A binding site made mostly of loops poses an awkward chemical problem. On the transthyretin-like family protein of Panagrellus redivivus, prolines and greasy side chains lie among charged residues and exposed backbone groups. A binder has to cover the nonpolar surface while finding partners for the polar atoms it shields from water. Here a nanobody was varied against that site, with each variant built on the best design so far, called the template. None of these nanobodies was made or assayed, so all structures and binding outcomes are predictions.

Target sequence: MHRVFLIVALASVIVSGRRVDVFERGFWAHVRANLWCKGVPLEAWAFLKTAEHPPRELVSAFTIGGLLDITANARHDFGMFEPPISPGFLVSIKADCGCGGEYFELPLVPDDYQFEDYSIEAMNHPYEYGVLLDLANCSARRNPHIN

Starting nanobody: QVQLVESGGGLVQAGDSLRLSCAASGRTDSIIDMAWFRQAPGKEREFVAAIRRSSDHTYYADSVRGRFTISKDNAKNTVNLRMNSLKSEDTAIYYCAARVVVDDPDVPYPYLEYYWGQGTQVTVSS

In the starting model, the nanobody's framework rested on target Phe81, Pro83 and Pro84. Of its binding loops, CDR1 met target Leu108, CDR2 gathered around target Asp111, and the long CDR3 reached target Ala51, His53, Ile85, Glu105 and Arg142.

## Variant 1: R99W

R99W, at the base of CDR3, ranked far worse than the starting template. Binder Arg99 had lain against target Ile85 and hydrogen-bonded to the backbone of target Ser86. With tryptophan, the nanobody could not be placed reliably. A rigid, bulky ring probably cannot stand in for arginine's flexible stem and polar tip.

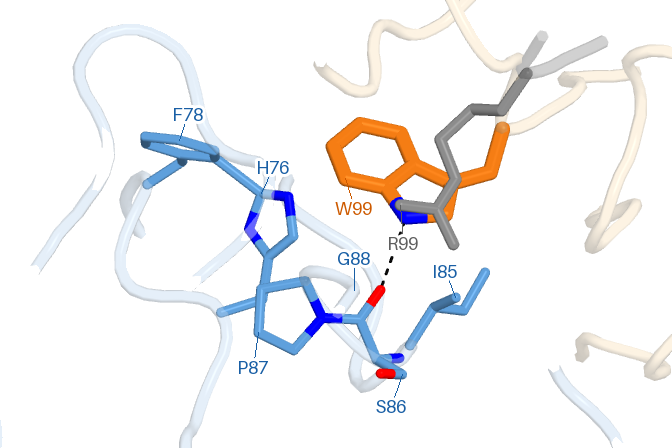
R99W near target Ile85, Ser86 and Pro87, with the old side chain in gray, the new one in orange and target residues in blue. Dashes in these pictures mark polar contacts in a single prediction; a bond that most other predictions lack is treated as absent in the text.

## Variant 2: D33N

Predicted binding was much weaker with D33N in CDR1. Both side chains only grazed target Ile85. Elsewhere, binder Ile32 left target Leu108 as binder Val101 and Pro110 moved onto it, and binder Tyr114 replaced Tyr59 against target Ile85. This reshuffling does not clearly explain so large a loss.

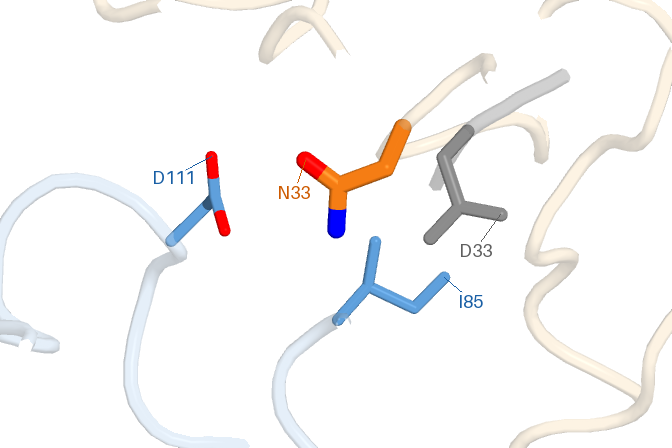
D33N beside target Ile85 and Asp111.

## Variant 3: S54T+D103E+Y111F+L112A

S54T+D103E+Y111F+L112A, spanning CDR2 and CDR3, ranked far worse, and no dependable complex emerged. In the template, binder Ser54 hydrogen-bonded to target Asp111, binder Asp103 formed a salt bridge with target Arg142, and binder Tyr111 and Leu112 met target His53 and Ala51. Each change looked modest, but all touched working contacts, and none can be blamed individually.

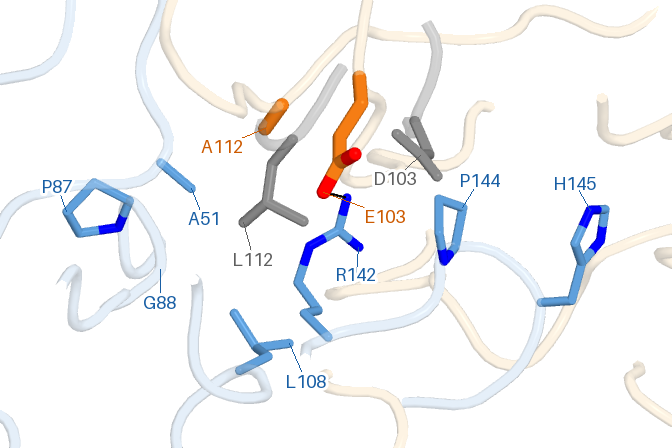
L112A and D103E with target Ala51, Leu108 and Arg142.

## Variant 4: P110T

The modelled interaction got stronger with P110T in CDR3. Proline had rested against target Leu90 and Glu105, both on strands. Threonine hydrogen-bonded to that glutamate through its side chain and its backbone. Proline has neither a hydroxyl nor a backbone NH, so supplying donors to the carboxylate is the likely benefit. This variant became the template.

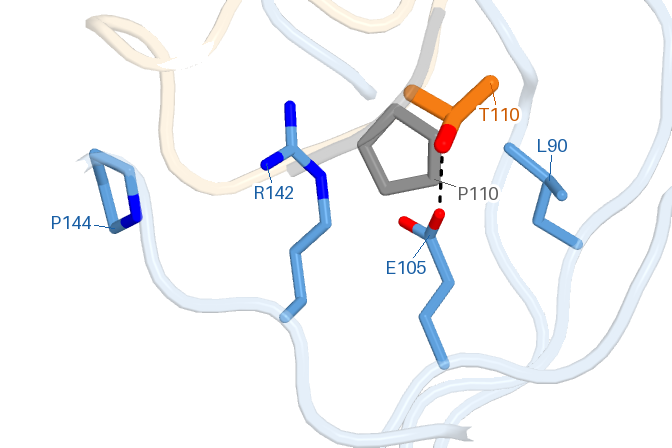
P110T next to target Leu90 and Glu105.

## Variant 5: R99T+P108G

The CDR3 pair R99T+P108G was predicted to weaken binding greatly. Binder Thr99 hardly reached target Ile85 and lacked arginine's bond to the target Ser86 backbone. Binder Gly108 gained a backbone hydrogen bond to target Tyr103, while other CDR3 backbone bonds to target Arg142 disappeared. Given R99W, losing the arginine is the likelier cause.

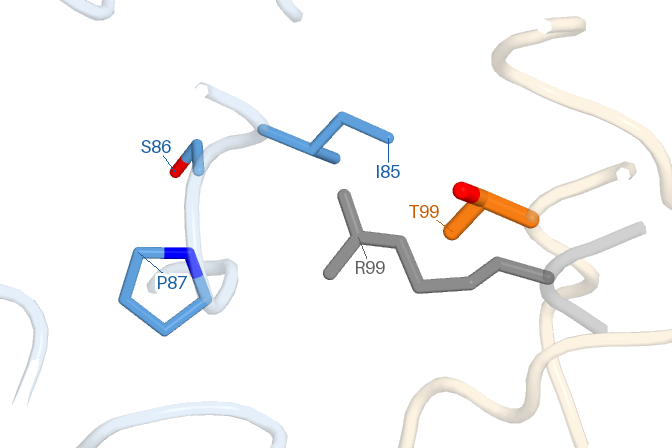
R99T alongside target Ile85, Ser86 and Pro87.

## Variant 6: R52Y+S54H+Y109W+Y111H

With R52Y+S54H+Y109W+Y111H, the design ranked worse. In CDR3, the new rings at 109 and 111 still engaged target His53. In CDR2, Tyr52 reached the target Ser86 backbone but gave up the salt bridge to target Asp111, and binder His54 bonded to that aspartate through its backbone instead of its side chain. Poorer pairing with the acid may explain the decline.

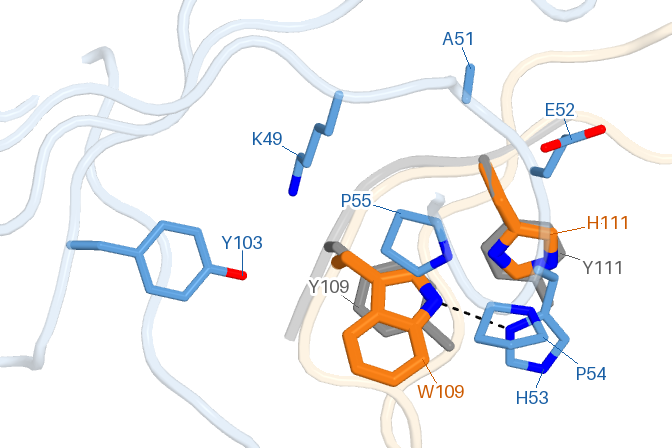
Y109W and Y111H around target His53, Pro54 and Pro55.

## Variant 7: Y111N

Y111N made predicted binding far weaker. This CDR3 tyrosine had leaned on target His53, and with asparagine no trustworthy binding arrangement was found. A small polar amide probably offers too little surface to the histidine ring.

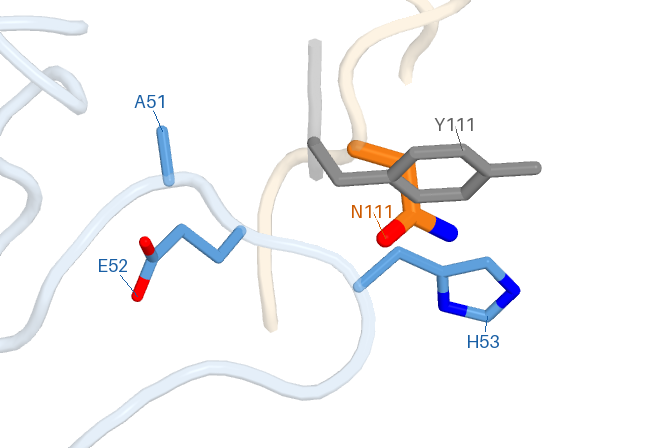
Y111N laid onto the earlier design's pose, near target Ala51, Glu52 and His53.

## Variant 8: D104S+T110N+Y111L+L112T

D104S+T110N+Y111L+L112T, all in CDR3, ranked far worse and left the nanobody's placement uncertain. The replaced residues had contacted target Arg142, Glu105, His53 and Ala51, respectively. Altering the whole 110 to 112 stretch may have unseated the loop, though the effects cannot be separated.

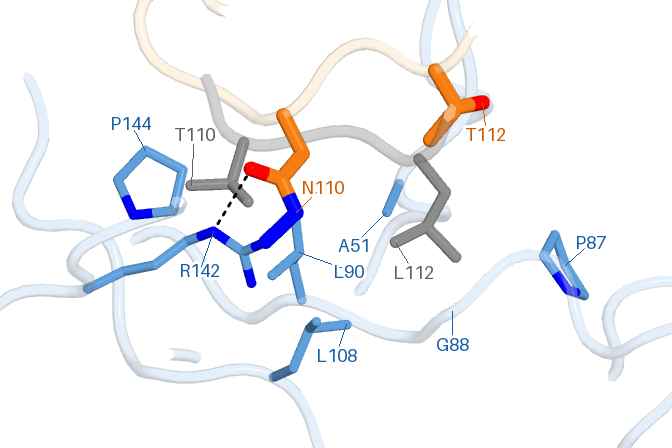
T110N and L112T among target Ala51, Leu90 and Leu108.

## Variant 9: D103Y+P108G

D103Y+P108G, in CDR3, was predicted to strengthen binding. The new tyrosine traded the salt bridge with target Arg142 for packing against it, and hydrogen-bonded to the target Asn143 backbone. Where binder Pro108 had only brushed the surface, glycine's backbone bonded to the target's own Tyr103.

Several CDR3 backbone bonds to target Arg142 were lost, so the loop seems to have resettled, perhaps helped by glycine's flexibility. Neither mutation was tried alone, and both entered the template.

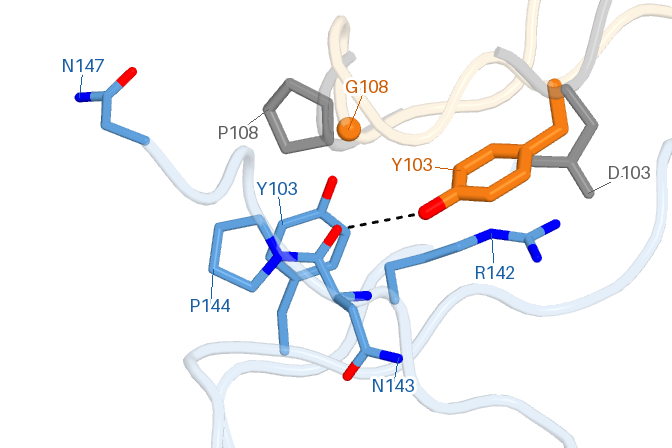
Binder mutations D103Y and P108G with target Tyr103, Arg142 and Asn143.

## Variant 10: D33H

The modelled interaction got weaker with D33H in CDR1. Histidine made fuller contact with target Ile85 than aspartate had, but binder Arg99 came off that residue. Binder Ser54 also lost its bond to target Asp111, and binder Tyr59 left target Phe27. The ring may have gained its contact at its neighbours' expense.

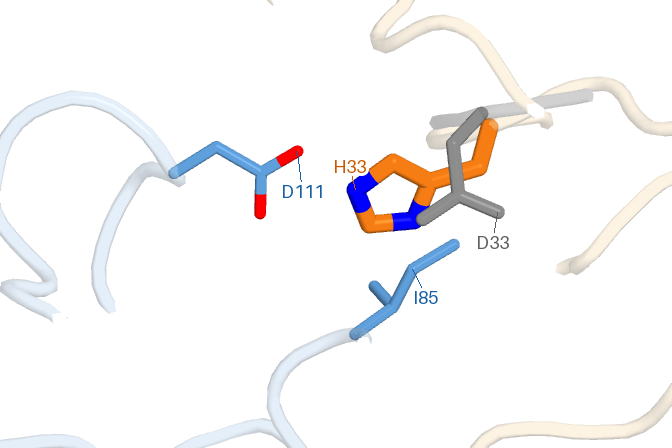
D33H near target Ile85 and Asp111.

## Variant 11: Y103D+D106E+G108P+L112I

Y103D+D106E+G108P+L112I ranked far worse. Restoring aspartate and proline in CDR3 removed those positions' contacts with target Arg142, Asn143 and Tyr103, and the old salt bridge did not return. Binder Glu106 found no lasting partner, while binder Ile112 kept leucine's hold on target Ala51. The reversions are therefore plausible causes, although a cost from isoleucine's branching cannot be excluded.

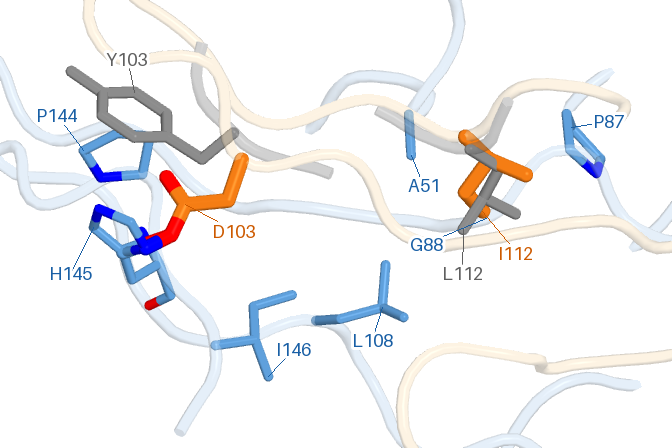
L112I and Y103D with target Ala51, Leu108 and Pro144.

## Variant 12: Y103D+P105A+D106T+Y109F

Predicted binding was far weaker for the CDR3 set Y103D+P105A+D106T+Y109F. Binder Asp103 regained the salt bridge to target Arg142 but lacked the bond to target Asn143. Binder Ala105 and Thr106 merely skimmed target His145. Binder Phe109 still covered target His53 and Pro55, yet without a hydroxyl it made no hydrogen bond to the histidine, which also lost binder Val107. A looser grip there probably contributed.

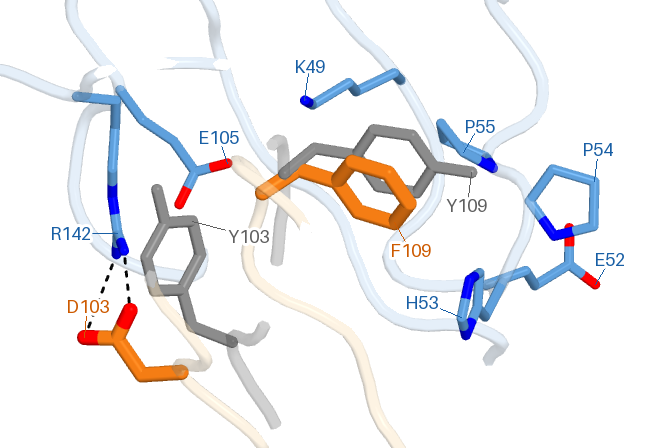
Y109F and Y103D with target His53, Pro55 and Arg142.

## Variant 13: D33H+A50L+Y103N+Y114W

D33H+A50L+Y103N+Y114W, touching every CDR, ranked better and became the template. Binder His33 and Leu50 both pressed against target Ile85, which their smaller predecessors had scarcely reached, and the histidine also hydrogen-bonded to target Asp111. Binder Arg52 gained a salt bridge to target Asp112, and framework Glu44 met target Phe81. In CDR3, Asn103 kept only slight contact with target Arg142, and binder Trp114 stayed as peripheral as the tyrosine before it.

Better enclosure of target Ile85 is a reasonable explanation. Since D33H alone had ranked worse, the gain evidently required at least one of its companions.

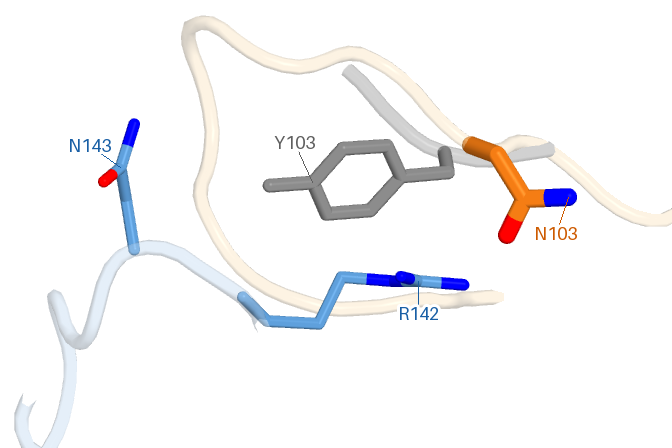
Y103N beside target Arg142 and Asn143.

## Variant 14: Y111L

Y111L in CDR3 was predicted to weaken binding. Leucine still touched target His53, but nearby binder Tyr109 slipped off target Pro54. The penalty was milder than asparagine's on an earlier template, suggesting that nonpolar bulk does part of the job and that tyrosine fits better.

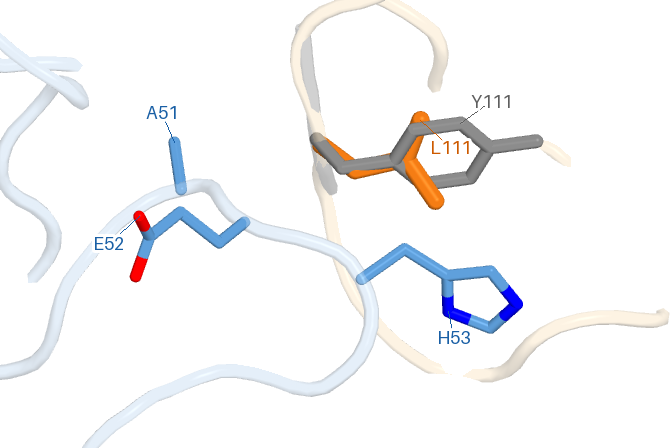
Y111L next to target Ala51, Glu52 and His53.

## Variant 15: D106G

D106G left predicted binding essentially unchanged, and the template was retained. This CDR3 aspartate had only grazed target His145, and glycine made no persistent contact. There was apparently little to lose here.

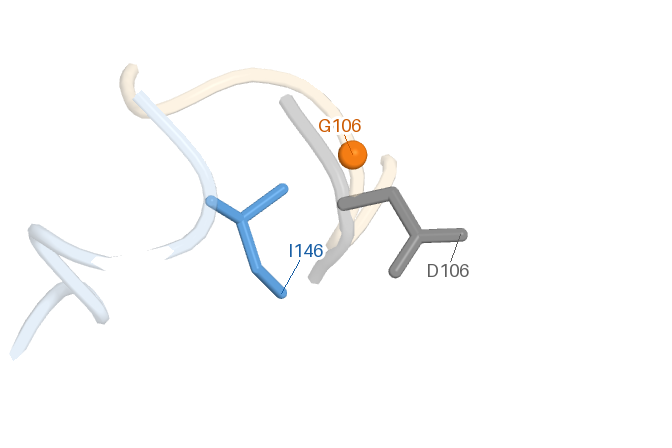
D106G near target Ile146.

## Variant 16: H33I

H33I in CDR1 ranked about the same, so histidine stayed. Isoleucine kept the contact with target Ile85 but not the hydrogen bond to target Asp111. Binder Trp114 moved onto target Ile85 as binder Leu50 and Tyr59 withdrew, and the salt bridge to target Asp112 disappeared. Those polar contacts seem dispensable, or else the new packing offset their loss.

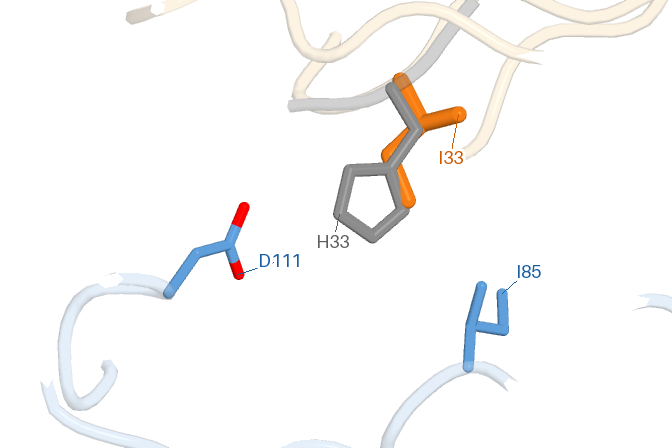
H33I with target Ile85 and Asp111.

## Variant 17: D106L+G108S+Y109S+Y111W

The modelled interaction got weaker with D106L+G108S+Y109S+Y111W in CDR3. Binder Ser109 lost tyrosine's contacts with target His53, Pro54 and Pro55, probably the main cost. Binder Trp111 spread across target Glu52 and His53, and binder Ser108 bonded to the target Arg141 backbone, apparently without making up the difference. Binder Leu106 had no stable partner.

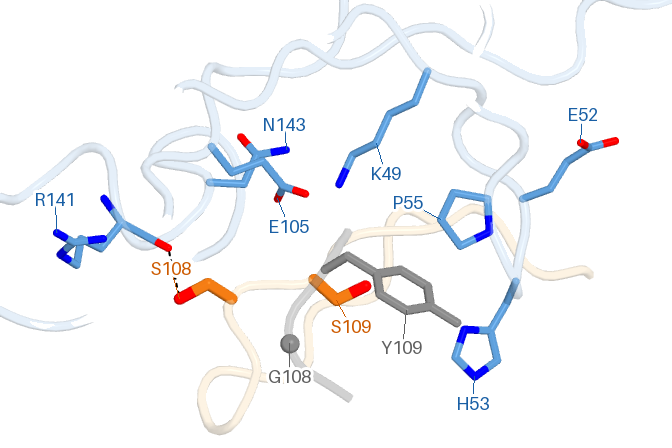
Y109S and G108S among target His53, Pro55, Glu105 and Arg141.

## The resulting design

Variant 13 was the best overall and ranked far better than the start. Relative to the original nanobody, it carried D33H+A50L+D103N+P108G+P110T+Y114W.

Final nanobody: QVQLVESGGGLVQAGDSLRLSCAASGRTDSIIHMAWFRQAPGKEREFVALIRRSSDHTYYADSVRGRFTISKDNAKNTVNLRMNSLKSEDTAIYYCAARVVVNDPDVGYTYLEWYWGQGTQVTVSS

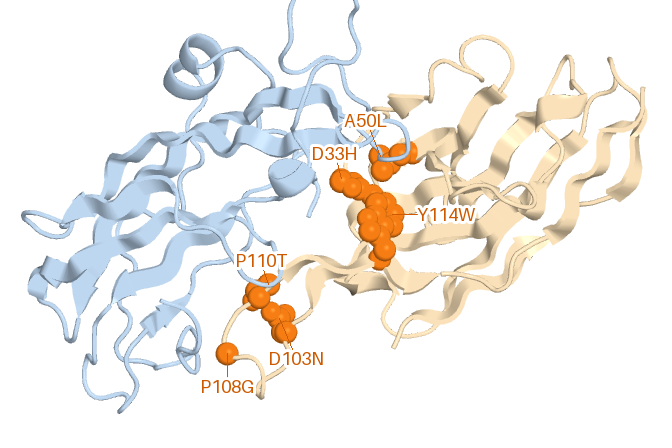
The whole final complex, with the target in pale blue, the binder in pale orange and side chains that differ from the start as orange spheres.

## What this target wants

The predictions favor CDR3 side chains that combine packing with hydrogen bonding: Arg99 for target Ile85 and Ser86, Tyr109 for the target's His53 to Pro55 loop, and Thr110 for target Leu90 and Glu105. That threonine was the only improvement traced to a single mutation. They also favor binder Tyr111 against target His53 and keeping binder Leu112, whose backbone pairs with target Ala51, although positions 109 and 112 were changed only in combinations.

Around this core, the favored design covers target Ile85 with binder Leu50 and His33, where isoleucine at 33 did about as well. It keeps binder Arg52 beside target Asp111 and Asp112, and its framework, including Phe37 and Phe47, against target Phe81 to Pro83. Glycine at binder position 108 belonged to a favorable pair, position 103 did not need its salt bridge, and position 106 tolerated losing its side chain.

The predictions argue against replacing binder Arg99, removing the rings at 109 or 111, or dropping the hydroxyl at 109. They also warn against assuming that a mild substitution is safe, since D33N ranked far worse at a position that hardly touched the target.